# Mutating a minibinder against a Methylotenera antitoxin domain protein

The starting design was a 91-residue minibinder that sat with its three-stranded sheet against helices and loops of the target, an antitoxin Xre/MbcA/ParS-like toxin-binding domain-containing protein from Methylotenera sp. Nothing was measured: every structure and outcome here came from computational prediction.

Target sequence, possibly one domain of the protein: MPTEFESTIQFKQLRTLAVETFGSESKADQWLNTFHISLSGTPLSVAETSTGMIEVKKILNAIGYGGVA

Starting binder sequence: SKFINNQVFKDKNGNPVPISIEVEYDDDDTVEEITEKLIDKLSDYLDDDSLDELKDRLEDILKKRLDRKAKYVEIFVDDDGDIYAAFLPLN

Co-folded model of the target and the binder:
Amino acid sequence: MPTEFESTIQFKQLRTLAVETFGSESKADQWLNTFHISLSGTPLSVAETSTGMIEVKKILNAIGYGGVA
Amino acid sequence: SKFINNQVFKDKNGNPVPISIEVEYDDDDTVEEITEKLIDKLSDYLDDDSLDELKDRLEDILKKRLDRKAKYVEIFVDDDGDIYAAFLPLN
């Protein structure tokens, strides 16, 4: 069952940005649920606060797609 | 011509791994030095074949995209073997 946060407009907007960044729902969901040392948590968990949402979006905006030939 | 896409990166147990890792760098770190920092951190998690492949791919990414105005790089590797880099200022 998704958490209450995962039903919010704030999360859905974040997930839309992640899907645009990674190019698929599967890759976006994977990233949102992978532990990031710089966040001391998963992006999903960190984004529950307004300060954390700002930091998670900063990383997404900075991501460049690399390594696919 | 290549028929097979990127090789999946695996942990020491042979499982596909998504992983996120980061390093700080300064103006006099070379691409090779930054790559070695990343590989050193990943060596606790990934098998040797994955580390060898990832080293080559990270050097290529950094040669093309390293941002000398940023202070650290975060690398995300997904379970399909795609690699994503974010270049960030200090917090």
């Amino acid at each position: 069952m998704p958490t209450e946060f995962e039903s919010t407009i704030q999360f859905k907007q974040l997930r839309t940005l992640a899907v645009e960044t990674f190019g698929s729902e599967s890759k976006a969901d994977q990233w949102l649920n992978t532990f990031h040392i710089s966040l001391s948590g998963t992006p999903l968990s960190v984004a529950e606060t307004s300060t954390g949402m700002i930091e998670v979006k900063k990383i997404l905006n900075a991501i460049g797609y690399g390594g696919v030939a | 011509s290549k028929f097979i896409n990127n090789q999946v990166f695996k942990d020491k147990n042979g499982n596909p791994v998504p992983i996120s890792i980061e390093v700080e760098y300064d103006d006099d770190d070379t691409v090779e030095e930054i790559t070695e920092k990343l590989i050193d951190k990943l060596s606790d998690y990934l098998d040797d074949d994955s580390l060898d492949e990832l080293k080559d791919r990270l050097e290529d990414i950094l040669k093309k995209r390293l941002d000398r105005k940023a202070k650290y790089v975060e690398i995300f590797v997904d379970d399909d073997g795609d690699i994503y880099a974010a270049f960030l200022p200090l917090n």

On the binder's second strand, Phe76 lay against target Phe22, Gln30, Trp31 and Thr34. Along the third, binder Tyr84, Ala86 and Leu88 covered a largely nonpolar surface including target Ile59, Ala62 and Ile63, while the backbone paired with target Gly64 and Gly66. Binder Asp78, Asp80 and Asp82 formed salt bridges with target Lys27, and the first strand ran past target His36 and Ser38.

## Around target Lys27 and the first binder strand

Round 1 introduced D80E, and the predicted interaction with the target was essentially unaffected. Glutamate kept the salt bridge to target Lys27, suggesting that either acid could reach it. The pose shifted and some contacts with target Tyr65 and Gly66 disappeared, at no evident cost. The starting design remained the current lead.

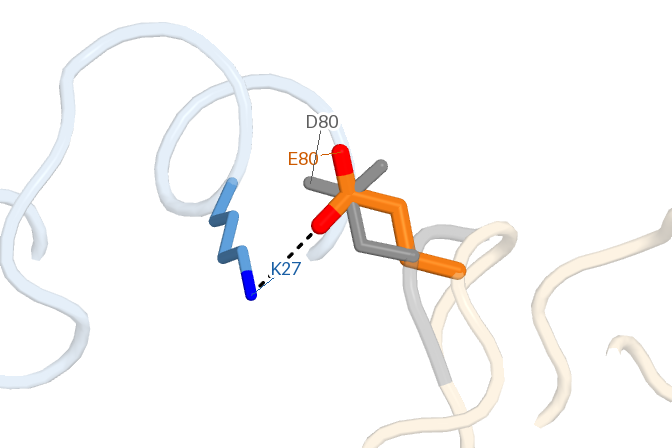
D80E beside target Lys27, with the old side chain in gray, the new one in orange and the target in blue. In every panel, a dashed line is a polar contact in that particular model; only those that persist from model to model count as bonds in the text.

In round 2, E22D was computed to be neutral for binding. The shorter acid still rested against target Ser38 and added a hydrogen bond to its backbone. Losses at target Tyr65 and Gly66 may have offset that gain, and the mutation was not kept.

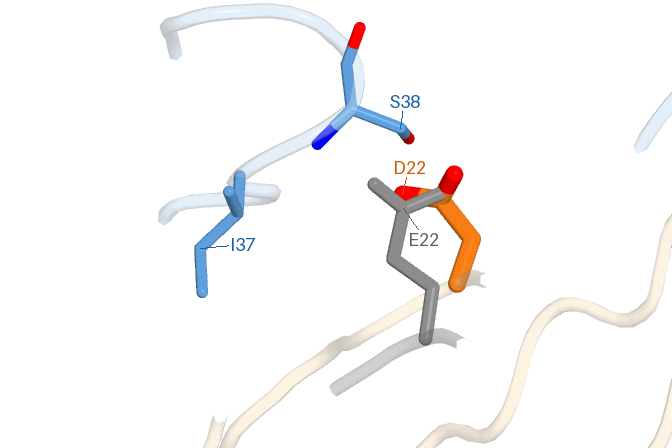
E22D with target Ile37 and Ser38.

Versus the current lead, D82I in round 3 was predicted to bind worse. Binder Asp82 had formed a salt bridge with target Lys27, hydrogen-bonded to Tyr65 and touched Val68. Isoleucine, whose side chain offers neither charge nor hydrogen bonding, found no stable partner, so this site probably called for a polar group.

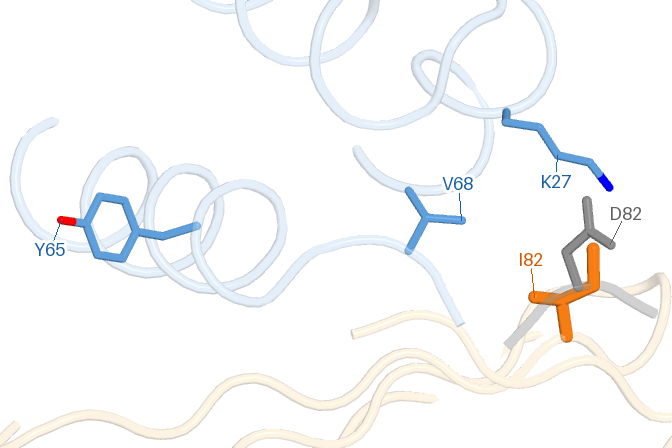
D82I with target Lys27, Tyr65 and Val68.

Round 4 logged S20H as likely far looser than the current lead in the prediction. The small binder Ser20 had fitted against target His36, whereas the variant could not be placed reliably. An imidazole ring may have been too bulky there, although there was no dependable structure to confirm it.

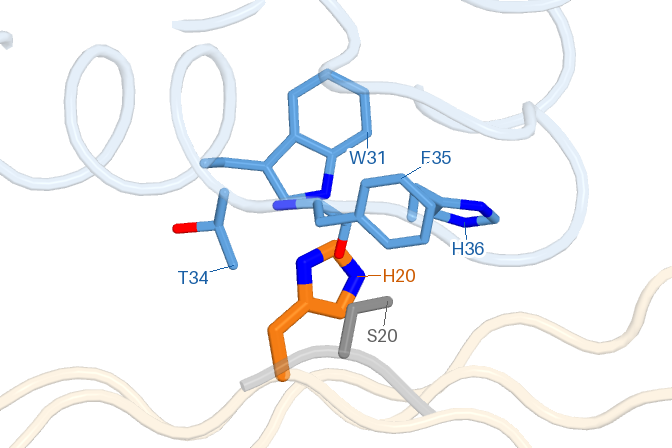
S20H with target Trp31, Thr34, Phe35 and His36.

## Across the binder sheet and its turn

Round 5 combined R57K/D79G/Y84F, and the modelled interaction was about unchanged. Binder Lys57 lost arginine's hydrogen bond to the target Gly67 backbone, and binder Gly79 kept only a backbone bond to target Gln30. Binder Phe84 stayed against target Phe22 and Ile63 but left Tyr65. The lost contacts may have been dispensable, or opposing effects may have cancelled. The set was not carried forward.

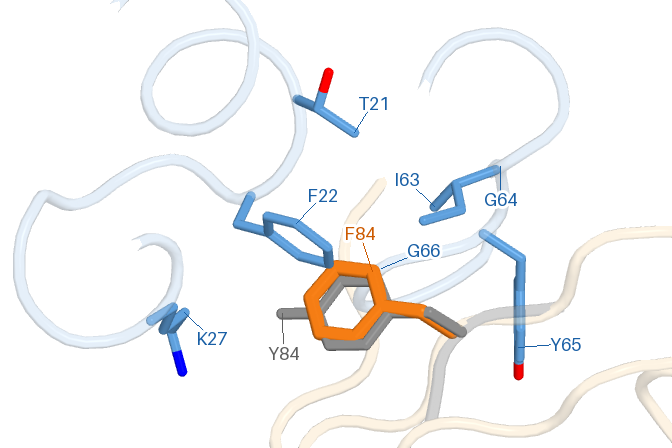
Y84F among target residues including Phe22, Ile63 and Tyr65.

V17L/E22L/E74L, in round 6, was predicted to be unfavorable for binding. Binder Leu74 traded a hydrogen bond to target Ser38 for nonpolar contact with Ile59 and Ile63. Binder Leu22 bonded to target Ser38 through its backbone, and position 17 stayed out of contact. The pose shifted, pairing binder Ser20 with the target backbone while breaking hydrogen bonds to target Gln30 and Tyr65. The new contacts apparently did not compensate, but no single mutation could be blamed.

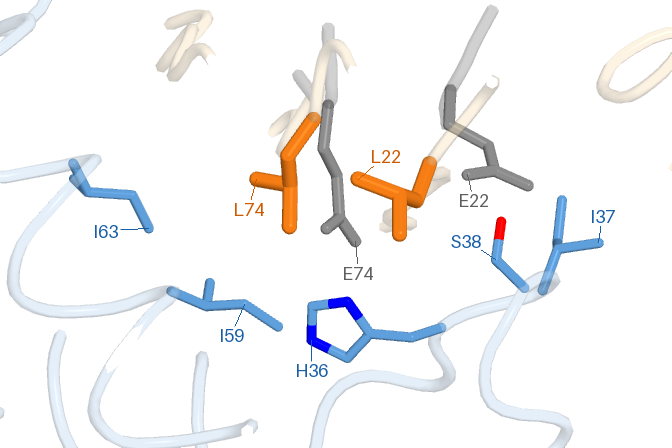
E74L and E22L with target His36, Ile37, Ser38, Ile59 and Ile63.

Compared with the current lead, D79S in round 7 was expected to bind better. In the turn between the binder's second and third strands, serine preserved aspartate's backbone and side-chain hydrogen bonds to target Gln30 without pressing against it. A small neutral group may have supplied the same bonding at a lower cost of shedding water. The variant became the current lead.

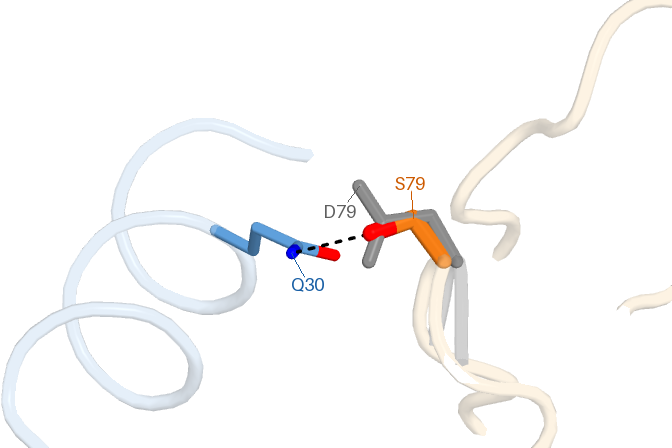
D79S beside target Gln30.

The round 8 entry, E22S, came out of the prediction as likely tighter than the current lead. Binder Glu22 had by then been lying against target Ile37 and bonding to the Ser38 backbone; serine only grazed Ser38. Nearby, binder Glu74 moved from target Ile59 to His36. These contacts did not readily explain the gain. Since aspartate had been neutral and leucine part of a losing set, being both small and uncharged may have mattered. E22S was carried forward with D79S.

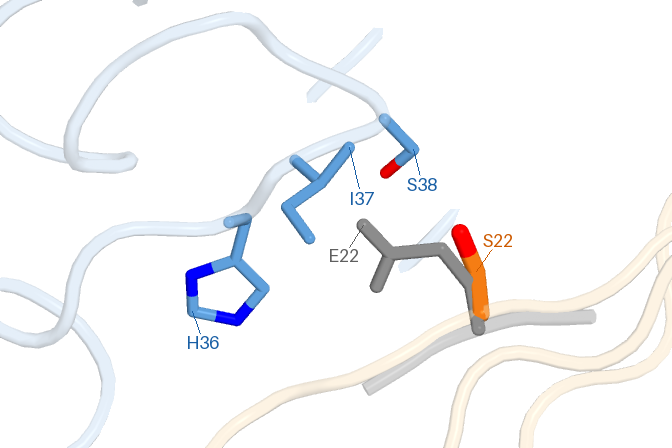
E22S with target His36, Ile37 and Ser38.

## The aromatic patch at target Phe22 and its surroundings

Round 9 tested S1I/F3L/D78W, and the predicted interaction suffered badly. Binder Trp78 spread over target Phe22, Lys27, Gln30 and Trp31, giving up the Lys27 salt bridge. In the shifted pose, binder Phe76 lost target Phe22 and Gln30, as though the indole had displaced it. The binder's mutated N-terminus also let go of target Tyr65 and Gly67, so tryptophan may not have been the only cause.

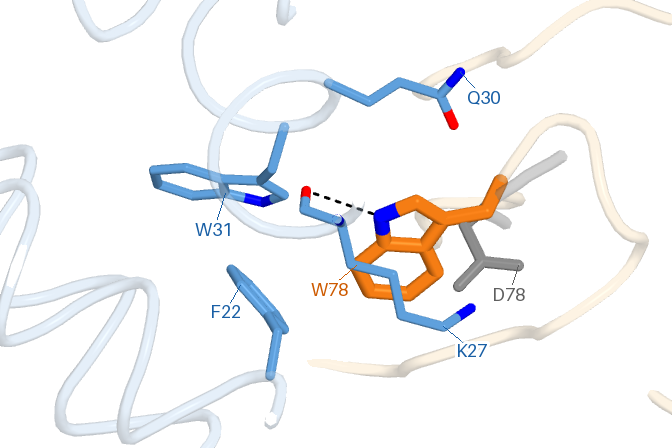
D78W with target Phe22, Lys27, Gln30 and Trp31.

In round 10, S1M/F3T/Y84L was modelled as unfavorable for binding. Binder positions 1 and 3 again lost their contacts, while Leu84 kept target Phe22 and Ile63 but not Tyr65. The pose moved, giving the first strand backbone pairing but separating binder Glu74 from target Ser38 and binder Ala86 from target Ala62. Phenylalanine at 84 had been tolerated, so losing the ring may have contributed, though its effect was not isolated.

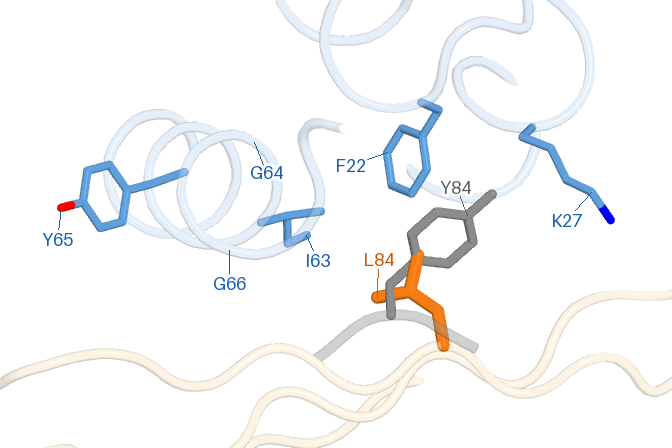
Y84L among target residues including Phe22, Ile63 and Tyr65.

Against the current lead, round 11's R65T/F76N/S79D was predicted to bind far worse. No reliable arrangement of the complex emerged. Binder Arg65 had only brushed the target, and S79D reversed an earlier gain. Replacing binder Phe76 with a small polar amide seemed the likeliest main cause, since it removed the ring that had met target Phe22 and Trp31, but this remained an inference.

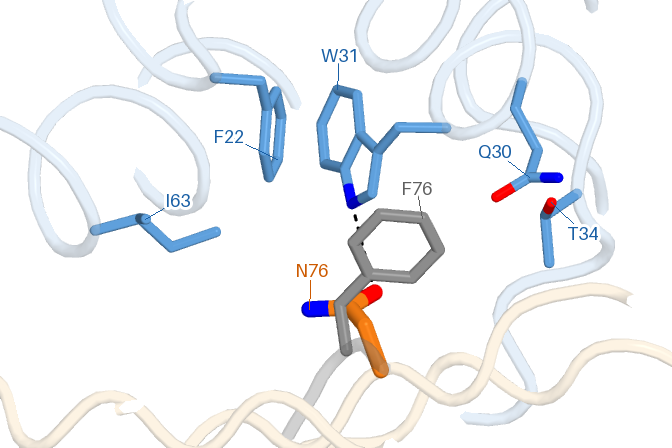
F76N with target Phe22, Gln30, Trp31, Thr34 and Ile63.

Round 12 logged D49E/E74D/D78G with a prediction of tighter binding than the current lead. Binder Asp74 hydrogen-bonded to target His36 instead of Ser38 and touched Ile59. Binder Gly78 gave up the salt bridge to target Lys27, and position 49, on the second helix, stayed out of contact. Meanwhile, binder Ser20 paired with the backbone of target Phe35 and Ile37, and binder Ile19 met target Ile37.

Smaller side chains on the second strand may have let the sheet settle closer. The same pairing had appeared in losing variants, however, so it was not sufficient alone. All three mutations entered the current lead, with their separate effects unknown.

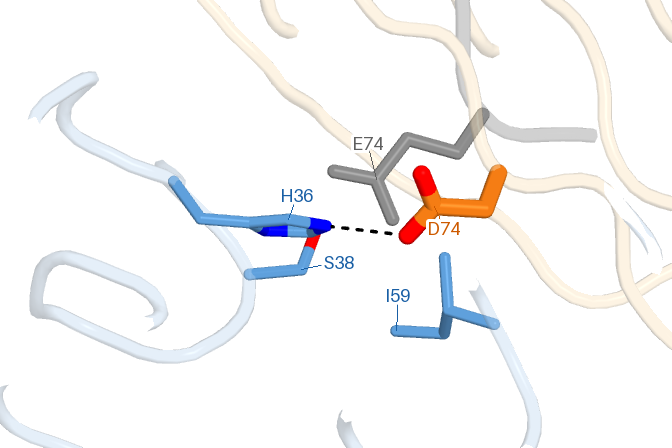
E74D with target His36, Ser38 and Ile59.

## Target Ile37 and the target's C-terminal region

With Y45R in round 13, the computed interaction suffered. Binder Tyr45, in a loop, had rested on target Ile37, and arginine made no lasting contact. The pose shifted and the backbone pairing of binder Ser20 came apart, despite new hydrogen bonds elsewhere. The aromatic ring probably suited the nonpolar isoleucine better than a charged group did, helping to hold this edge in place.

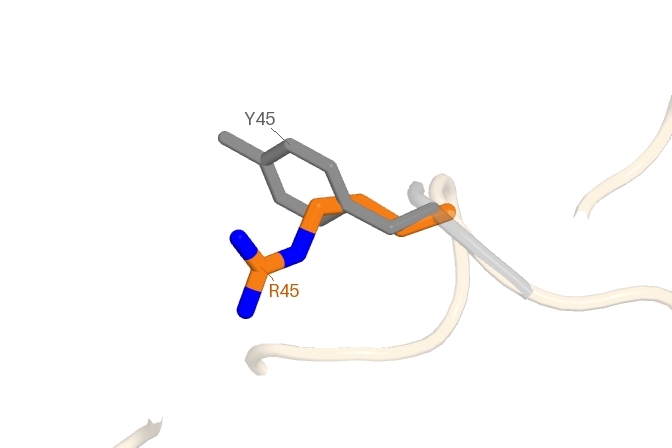
Y45R, with the old binder laid onto the new pose.

R65L/D82Y/I83F, in round 14, was predicted to be strongly unfavorable for binding. In the current lead, binder Arg65 bonded to the target Tyr65 backbone, binder Asp82 engaged target Lys27 and Tyr65, and the binder Ile83 backbone paired with target Gly66 and Gly67. The variant had no trustworthy placement. Losing Asp82 had already been costly in round 3, and added aromatic bulk may have further disturbed the strand pairing.

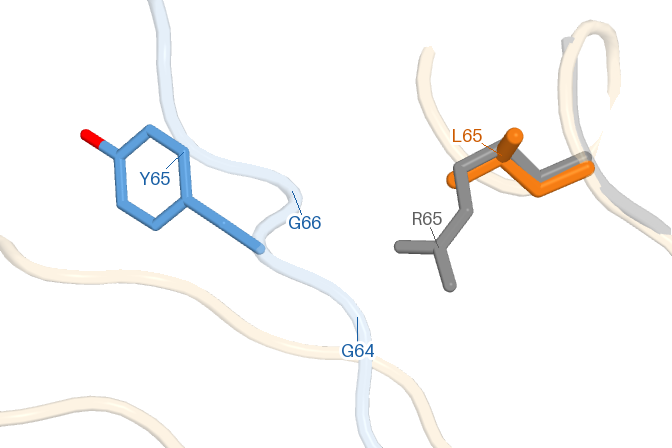
R65L laid onto the earlier design's pose, with target Gly64, Tyr65 and Gly66.

Relative to the current lead, L42E/L88I/N91R in round 15 was expected to bind far worse. Binder Leu88 had sat against target Lys58, Ile59 and Ala62, which the beta-branched isoleucine only skimmed. Binder positions 42 and 91 lost their light contacts with target Ile37 and Lys58, respectively. The first strand's backbone pairing also went, although the binder's N-terminus gained contacts. Poorer fit at 88 and a new charge near target Ile37 were both plausible causes.

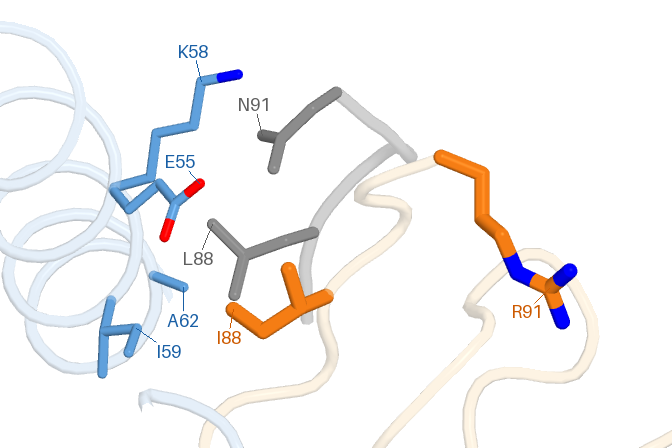
L88I and N91R with target Glu55, Lys58, Ile59 and Ala62.

The round 16 entry, K41E, was modelled as on par with the current lead. On the binder's first helix, lysine and glutamate alike only grazed target Ile37, which probably explained why reversing the charge mattered so little. The mutation was not retained.

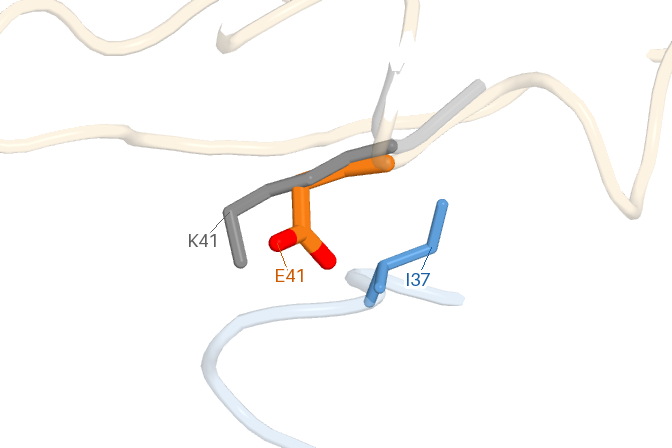
K41E beside target Ile37.

Round 17 made I21A, and the predicted interaction weakened. Binder Ile21 had reached from the first strand to target Ile37, a contact that alanine's methyl group did not maintain. Hydrogen bonds to target Glu55 and Tyr65 were also lost. Like Y45R, this single mutation suggested that nonpolar cover around target Ile37 was valuable.

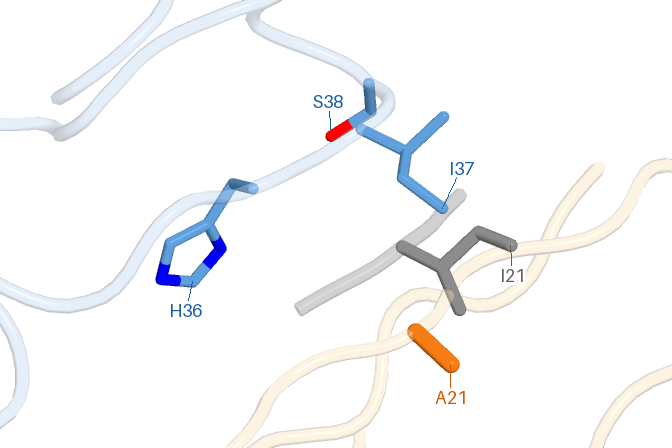
I21A with target His36, Ile37 and Ser38.

In round 18, S20Y/I21A/I83Y was computed to be highly unfavorable for binding. The binder could not be positioned with confidence. The set repeated the costly I21A and put large rings at binder positions 20 and 83, both sites of backbone pairing with the target. Crowding at 20 would agree with the S20H result, but the contributions could not be separated.

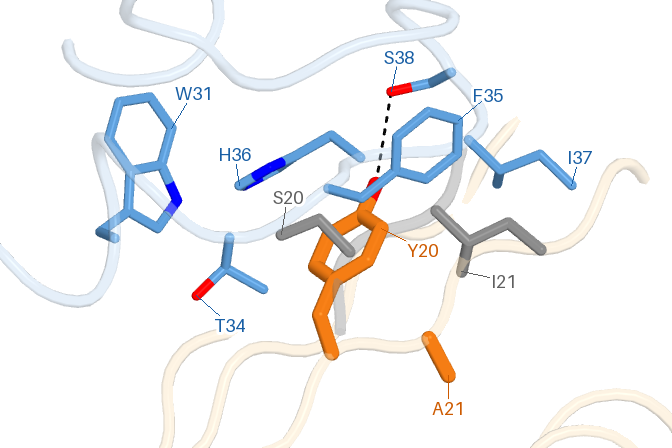
S20Y and I21A among target residues including Phe35, His36 and Ile37.

## The interface as a whole

The best design was the round 12 variant, carrying E22S/D49E/E74D/D78G/D79S. It was predicted to bind far better than the starting design, and its interface was modelled with confidence.

Final binder sequence: SKFINNQVFKDKNGNPVPISISVEYDDDDTVEEITEKLIDKLSDYLDDESLDELKDRLEDILKKRLDRKAKYVDIFVGSDGDIYAAFLPLN

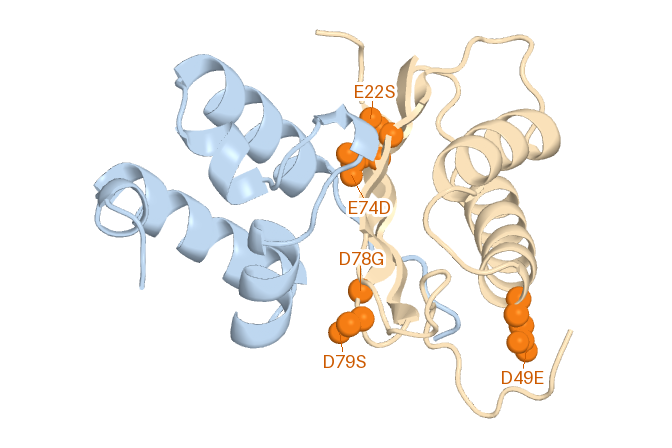
The final complex, with the target in pale blue, the binder in pale orange and the side chains that differ from the start as orange spheres.

The predictions favored a binder sheet paired with the target backbone along both edges, through binder Ser20 on one side and Ile83 and Ala85 on the other. Between them, the preferred designs kept binder Phe76 against target Phe22 and Trp31, an aromatic ring at 84, and Leu88 against the target helix, although the evidence for these came from combined mutations. Single mutations supported binder Ile21 and Tyr45 around target Ile37, an acid at binder position 82 facing target Lys27 and Tyr65, and small neutral serines at binder positions 20, 22 and 79. Shorter residues at 74 and 78 were favored as part of a set.

The predictions disfavored bulky rings at binder position 20 and probably 78, hydrophobic replacements for binder Asp82, and trimming or charging the side chains that enclosed target Ile37. Extra contacts were no guarantee of improvement when established ones were lost to make them.